Design review of a minibinder against a viral GroES co-chaperonin

Target, the viral co-chaperonin GroES: MEMTPYGDYLLLKEREKAEKTKSGIIITNGIDGDYVYADVEATGPGLYTTTGTKIPMTVEAGDVVLLHTSMTGDQKRVKLEDTEYLLVRESEIVMLSKSSK

Starting design, a 94-residue minibinder: SEEEMKENRASAMRYTRRFMHQVQEFLREVEMLRMGGMLSPKLRRRKLKMIKDYKRMLKFRLKLLKILKAKKEVIRMVKRKIRMLDEMERKLKN

The site centres on a stretch near the target's C-terminus, where a helical turn from Glu90 to Glu92 leads through Ile93 into a strand carrying Val94, Met95 and Leu96. Around it lie the target's loop residues Thr58 and Val59, a patch formed by His68, Ser70 and Met71, and an isoleucine-rich loop that includes Ile27 and Ile31. The binder meets this surface with its first two helices.

Every structure and outcome here is a computed view of the interface, not a laboratory measurement. Each trial makes one mutation in the parent sequence, meaning the best binder design so far, and is judged against it.

Trial 1. Phenylalanine in place of Tyr15, on the binder's first helix, is predicted to impair binding severely. The tyrosine hydrogen-bonds to target Thr58 and rests against Val59, Glu90 and Ile93, whereas the variant cannot be placed on the target with confidence. Only the hydroxyl is removed, which suggests that this position needs a polar group. Tyr15 stays.

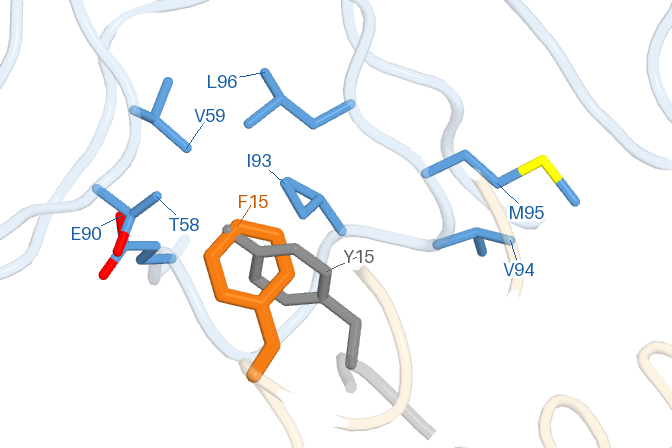
Phenylalanine (orange) in place of binder Tyr15 (gray), with target residues including Thr58, Val59, Glu90 and Ile93 in blue. Dashes in these pictures mark polar contacts in a single prediction; the text goes by what most predictions agree on, which may be fewer bonds.

Trial 2. With isoleucine in place of binder Tyr15, predicted affinity is far lower. No reliable binding arrangement emerges. A short, branched hydrocarbon cannot hydrogen-bond to target Thr58, and it probably fits poorly where the flat ring meets Val59, Glu90 and Ile93. The parent sequence stands.

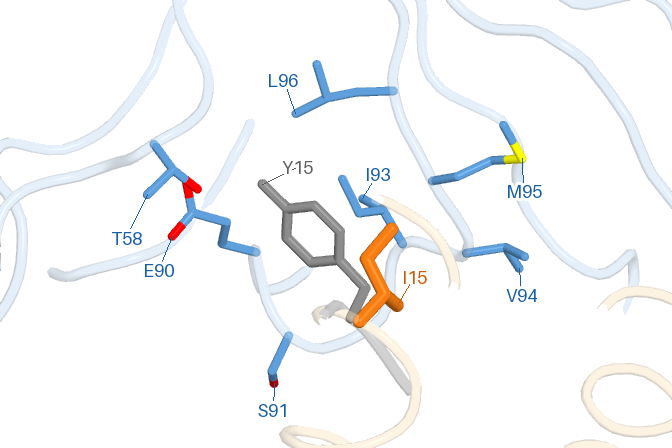
Isoleucine in place of binder Tyr15, overlaid on the parent's pose near target Thr58, Glu90 and Ile93.

Trial 3. Tyrosine in place of Ser11, on the binder's first helix, is predicted to destabilize the complex greatly. The serine hydrogen-bonds to the backbone of target Leu96, and the variant has no dependable placement. Tyrosine also carries a hydroxyl, but presumably holds it too far from the helix to make the same bond. The mutation is dropped.

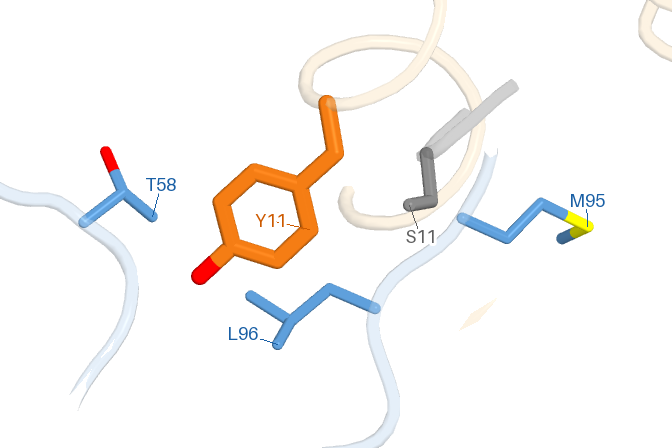
Tyrosine in place of binder Ser11, beside target Thr58, Met95 and Leu96.

Trial 4. Aspartate in place of Arg56, on the binder's second helix, is predicted to improve binding. The arginine lies against target His68, while the aspartate only grazes it. No new contact accounts for the gain, so one inference is that a long, positively charged side chain costs more here than its packing returns. Asp56 joins the parent sequence.

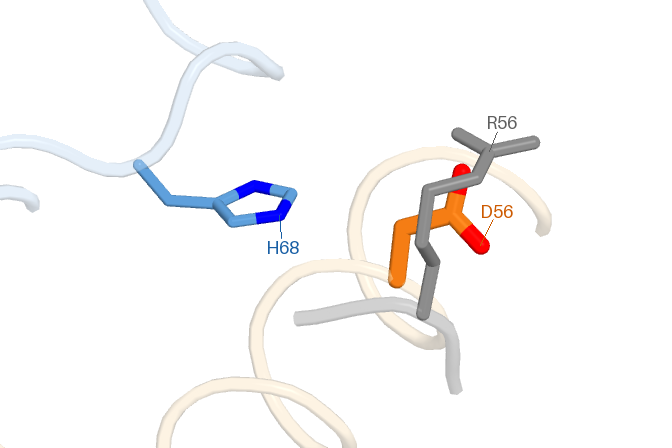
Aspartate in place of binder Arg56, beside target His68.

Trial 5. With methionine in place of Arg61, on the binder's second helix, the design is predicted to bind far worse. The arginine hydrogen-bonds to the backbone of target Ser91 and Ile93, and without it the binder's position is uncertain. Methionine is long and flexible but cannot donate hydrogen bonds to backbone carbonyls, which is the likely problem. Arg61 is retained.

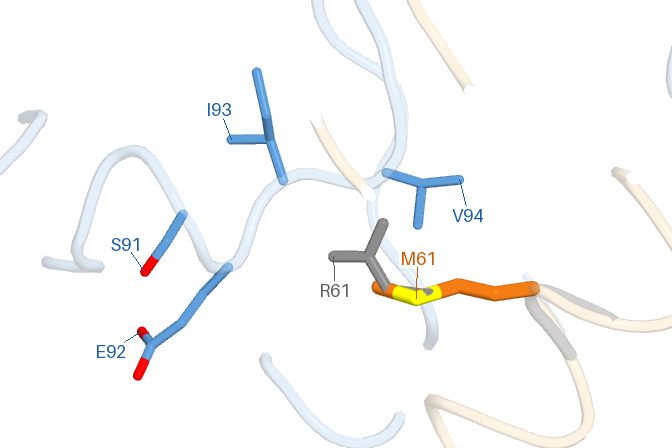
Methionine in place of binder Arg61, overlaid on the parent's pose near target Ser91, Glu92, Ile93 and Val94.

Trial 6. Methionine in place of Asn8, early in the binder's first helix, is predicted to stabilize the complex. The asparagine sits against target Met95; the methionine keeps that contact and also reaches Ser23. A flexible, nonpolar side chain plausibly suits the target's methionine better than an amide does. Met8 is carried forward.

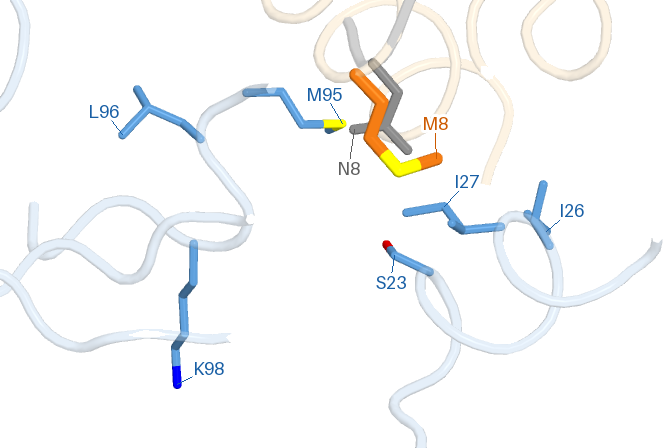
Methionine in place of binder Asn8, with target Ser23, Ile27 and Met95 among its neighbours.

Trial 7. Arginine in place of Ala12, on the binder's first helix, makes predicted affinity much lower. The alanine's methyl group meets target Met95, while the variant yields no trustworthy model of the complex. There is probably too little room beside this nonpolar strand for a large, charged residue. Ala12 stays.

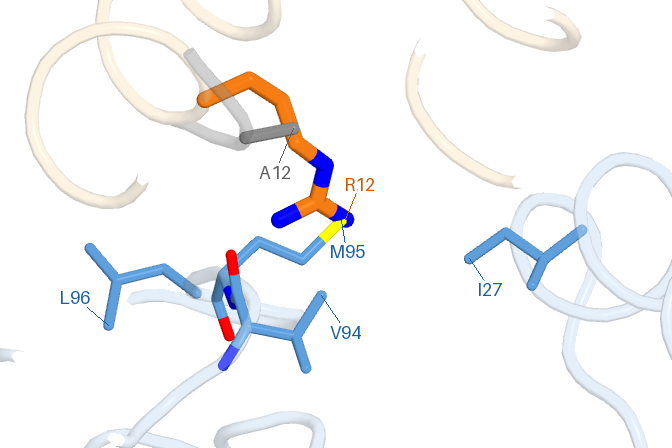
Arginine in place of binder Ala12, overlaid on the parent's pose near target Ile27, Val94, Met95 and Leu96.

Trial 8. Leucine in place of Ile67, on the binder's second helix, leaves predicted affinity about the same. Both isomers lean on target Ile31, so the branching of the side chain seems unimportant. Elsewhere, binder Phe60 loses its contact with target Leu66 at no evident cost. The parent sequence keeps Ile67.

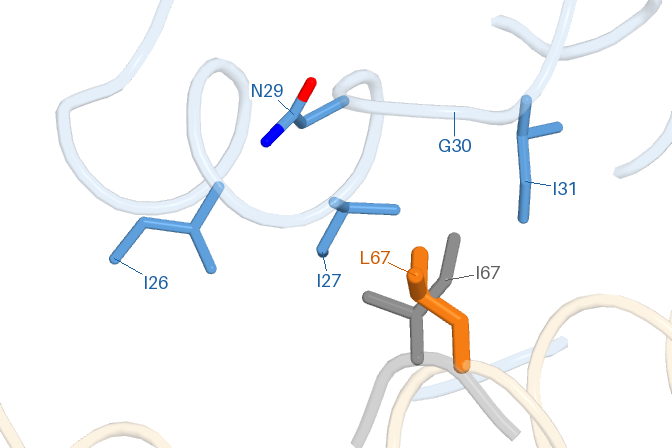
Leucine in place of binder Ile67, near target Ile27, Asn29 and Ile31.

Trial 9. With serine in place of Met57, on the binder's second helix, the design is predicted to bind better. The methionine presses against target His68, Met71 and Val94, whereas the serine only brushes His68, Ser70 and Met71. Nearby, a backbone hydrogen bond forms between binder Asp53 and target Ser70, and binder Arg61 gains a hydrogen bond to the backbone of target Glu92 and a contact with Val94. Binder Ala12 loses its contact with target Met95. The smaller side chain may let the helix settle so that its neighbours engage more fully. Ser57 enters the parent sequence.

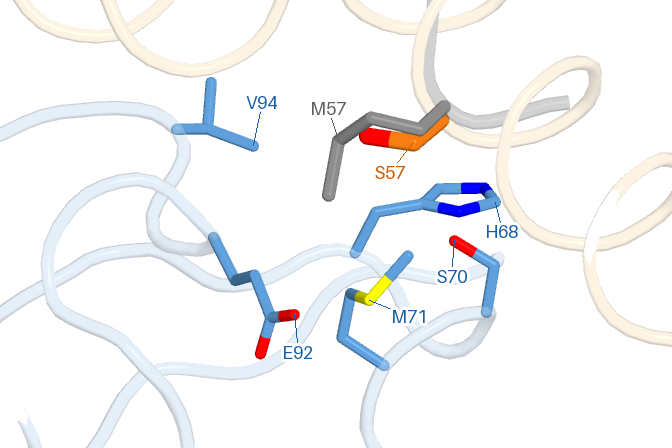
Serine in place of binder Met57, facing target His68, Ser70, Met71, Glu92 and Val94.

Trial 10. Glutamate in place of Lys49, on the binder's second helix, has little effect on predicted binding. The lysine skims target Gln75, and the glutamate makes no persistent contact, although binder Ala12 regains target Met95. The position appears too peripheral for a charge reversal to matter. The mutation is not kept.

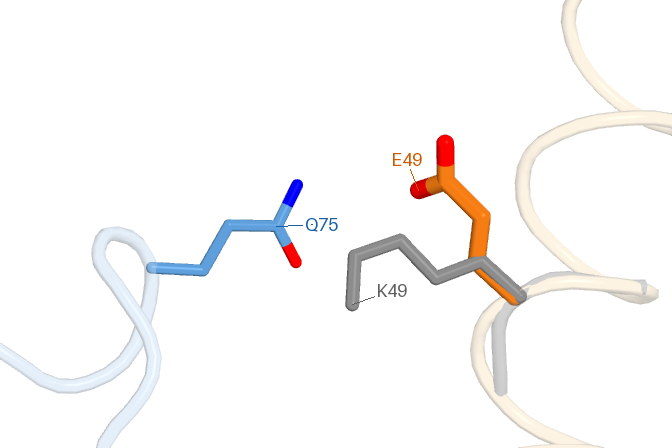
Glutamate in place of binder Lys49, shown with target Gln75.

Trial 11. With leucine in place of binder Met8, predicted affinity is essentially unchanged. In the current parent sequence, the methionine contacts target Ile25, Ile27 and Met95. Leucine keeps only Met95, but binder Ala12 and Leu64 also come against that residue, perhaps offsetting the loss. Together with trial 6, this suggests that nonpolar contact with target Met95 matters more than reaching the loop. Met8 remains.

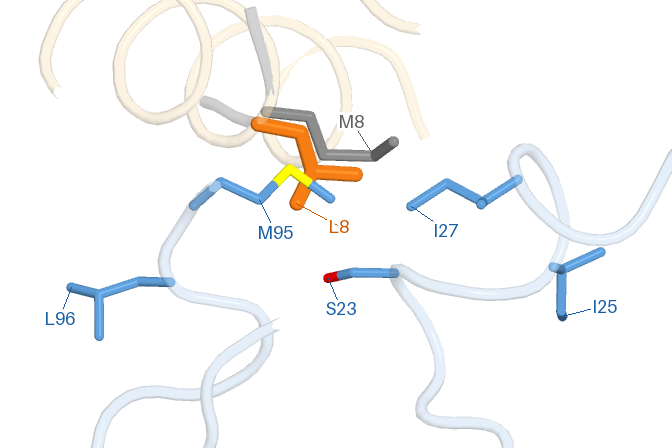
Leucine in place of binder Met8, near target Ile25, Ile27 and Met95.

Trial 12. Asparagine in place of binder Asp56 is predicted to bind about equally well. Either residue makes only glancing contact with target His68 and Ser70. Since the neutral amide serves as well as the acid, the gain in trial 4 probably comes from removing arginine rather than from adding a negative charge. Asp56 stays.

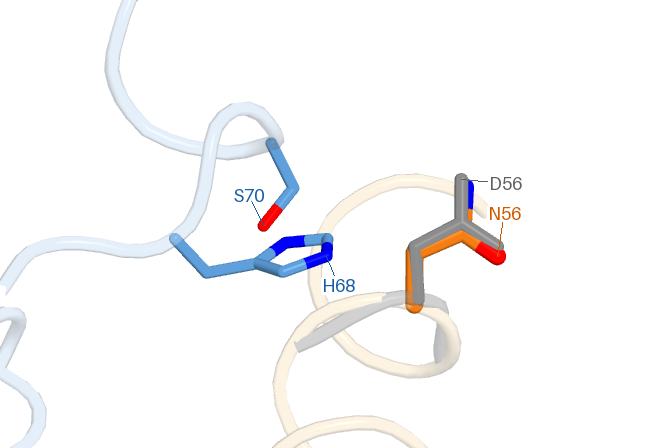
Asparagine in place of binder Asp56, beside target His68 and Ser70.

Trial 13. Lysine in place of Gln22, on the binder's first helix, is predicted to impair binding. The glutamine hydrogen-bonds to target Ser91 and Glu92 and lies against Arg89 and Glu92. Lysine trades all this for a salt bridge to Glu92. Binder Phe19 also loses its contacts with target Ser91 and Glu92, and binder Arg61 loses its bond to the Ser91 backbone. An amide, which can both donate and accept hydrogen bonds, seems to support this network better than a charge pair does. Gln22 is retained.

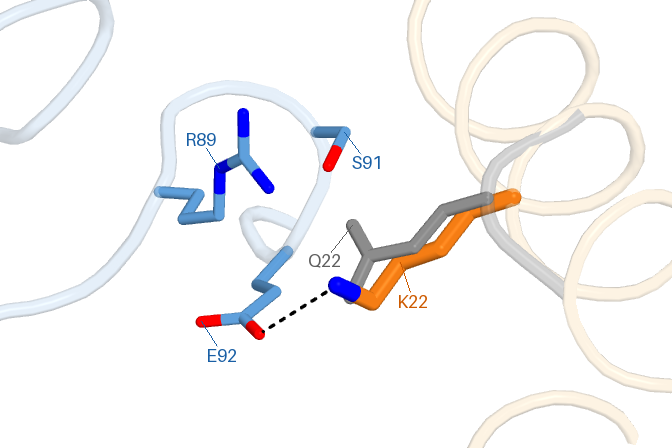
Lysine in place of binder Gln22, facing target Arg89, Ser91 and Glu92.

Trial 14. Methionine in place of binder Arg61, now in a parent sequence carrying Met8 and Ser57, is predicted to destabilize the complex severely. Here the arginine bonds to the backbone of target Ser91, Glu92 and Ile93 and rests on Val94. As in trial 5, the variant cannot be positioned reliably, so the gains made elsewhere apparently do not replace these bonds. The mutation is discarded.

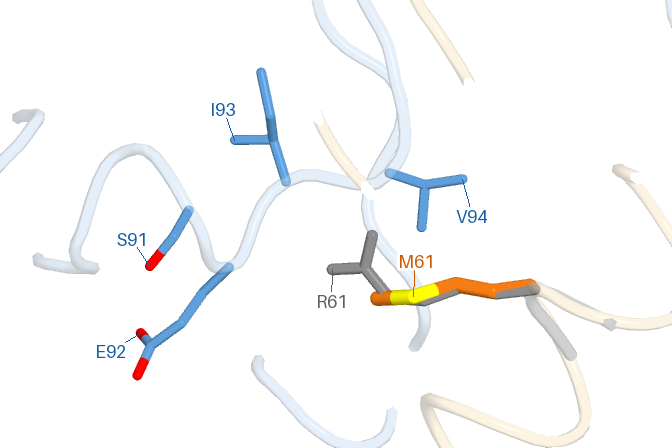
Methionine in place of binder Arg61, superimposed on the parent's pose with target Ser91, Glu92, Ile93 and Val94.

Trial 15. With glutamine in place of binder Tyr15, predicted affinity is lower. The hydrogen bond to target Thr58 and the contact with Val59 disappear; the glutamine instead bonds to the backbone of target Glu90 and Ile93 and touches Ile93 and Val94. The loss is milder than those with phenylalanine or isoleucine, although the parent sequence has since changed. This fits a position that rewards hydrogen bonding, best supplied together with a ring. Tyr15 stays.

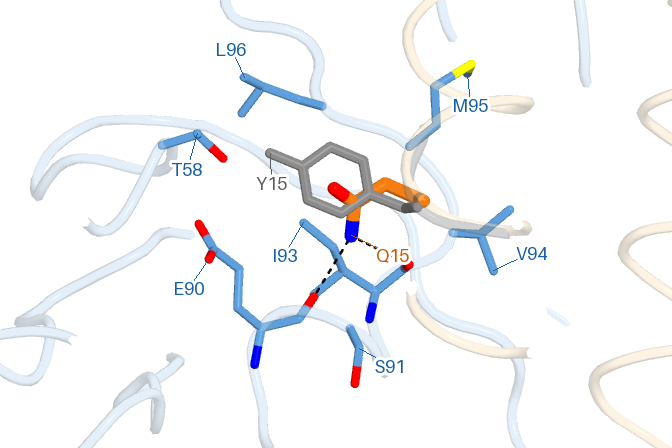
Glutamine in place of binder Tyr15, near target Thr58, Glu90, Ile93 and Val94.

Trial 16. Tryptophan in place of binder Ser11 gives a design predicted to bind worse. The indole lies against target Thr58 and Leu96, but the hydrogen bond to the Leu96 backbone is gone, and the added packing apparently does not repay it. The contacts do not explain why tryptophan costs less than the smaller tyrosine does in trial 3. Ser11 is kept.

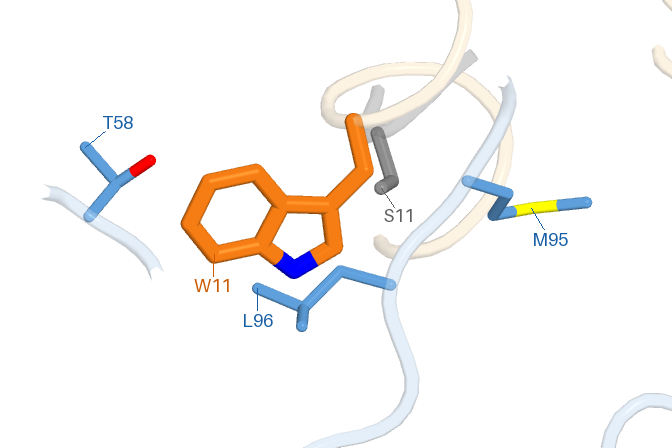
Tryptophan in place of binder Ser11, beside target Thr58, Met95 and Leu96.

Trial 17. Leucine in place of Glu25, on the binder's first helix, makes no appreciable difference to predicted binding. Neither side chain holds a lasting contact with the target, so the added nonpolar surface presumably has nothing to bury against. The parent sequence is unchanged.

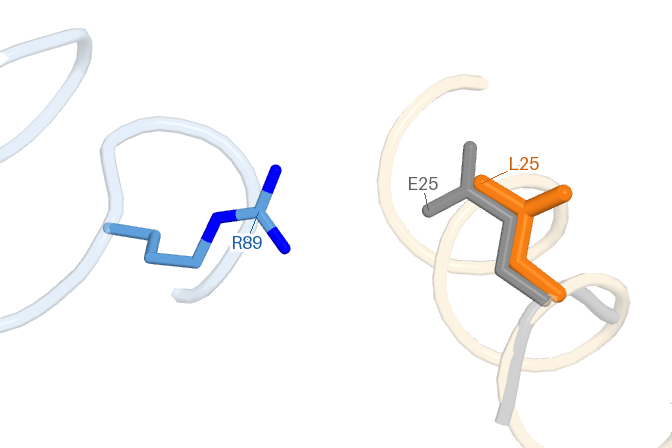
Leucine in place of binder Glu25, shown with target Arg89.

Trial 18. With tyrosine in place of binder Ile67, predicted affinity stays roughly level. The isoleucine now only grazes target Asn29 and Ile31, while the tyrosine makes fuller contact with both. As with leucine in trial 8, the position seems tolerant, and extra contact with this loop brings no clear return. Ile67 remains.

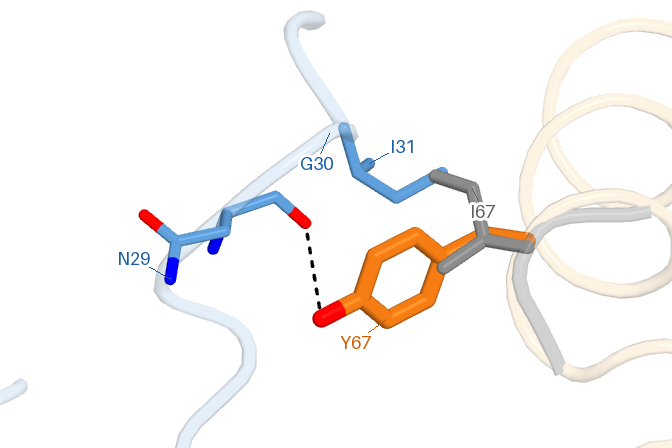
Tyrosine in place of binder Ile67, near target Asn29, Gly30 and Ile31.

Trial 19. Tryptophan in place of binder Arg61 is predicted to impair binding greatly. The arginine ties into the backbone of target Ser91, Glu92 and Ile93 and contacts Val94, whereas the variant has no well-defined place on the target. Tryptophan has an NH donor, but its rigid ring probably cannot match the reach and spread of donors that arginine offers. Arg61 stays.

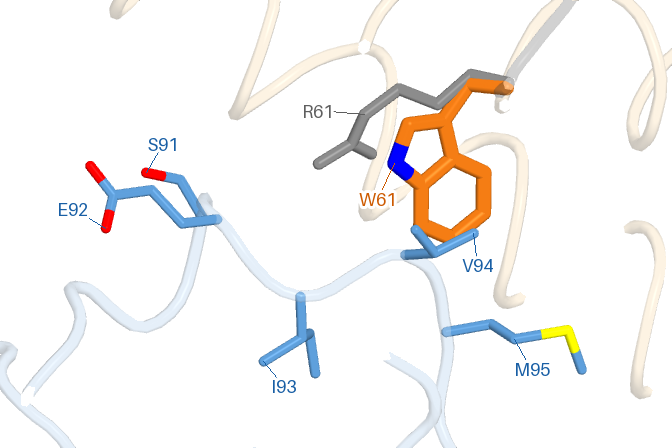
Tryptophan in place of binder Arg61, overlaid on the parent's pose near target Ser91 through Met95.

The best design overall is the one from trial 9, with methionine in place of Asn8, aspartate in place of Arg56 and serine in place of Met57. It is predicted to bind far better than the starting design, and its interface is modelled with confidence.

Final design: SEEEMKEMRASAMRYTRRFMHQVQEFLREVEMLRMGGMLSPKLRRRKLKMIKDYKDSLKFRLKLLKILKAKKEVIRMVKRKIRMLDEMERKLKN

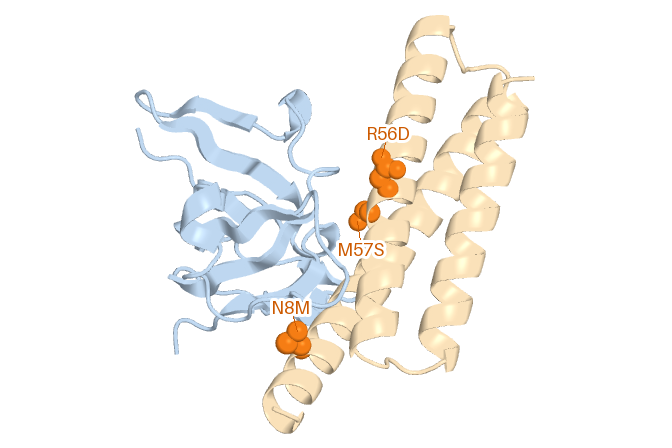
The whole final complex, with the target in pale blue, the binder in pale orange and the side chains that differ from the start as orange spheres.

The predictions favor a binder that hydrogen-bonds to the target's stretch from Glu90 to Leu96, especially its backbone, and to nearby Thr58. Binder position 61 calls for arginine, to reach the backbone of target Ser91 through Ile93. Position 15 does best with tyrosine, which combines ring packing with a bond to target Thr58. Position 11 suits a small serine facing the backbone of target Leu96, and position 22 suits glutamine against target Ser91 and Glu92. In the final model, binder Arg18 also forms a salt bridge with target Glu90, and binder Phe60 sits among target Ile31, Tyr35, Leu66, His68 and Val94, but no trial tests either residue.

Around this core, the predictions favor methionine or leucine at binder position 8, against target Met95, and compact side chains elsewhere: alanine at 12, aspartate or asparagine at 56, and serine at 57. They argue against purely nonpolar residues at 15, aromatic rings at 11, methionine or tryptophan at 61, and long, positively charged side chains at 12, 22 and 56. The mutations tried at binder positions 25, 49 and 67 leave predicted binding about where it is.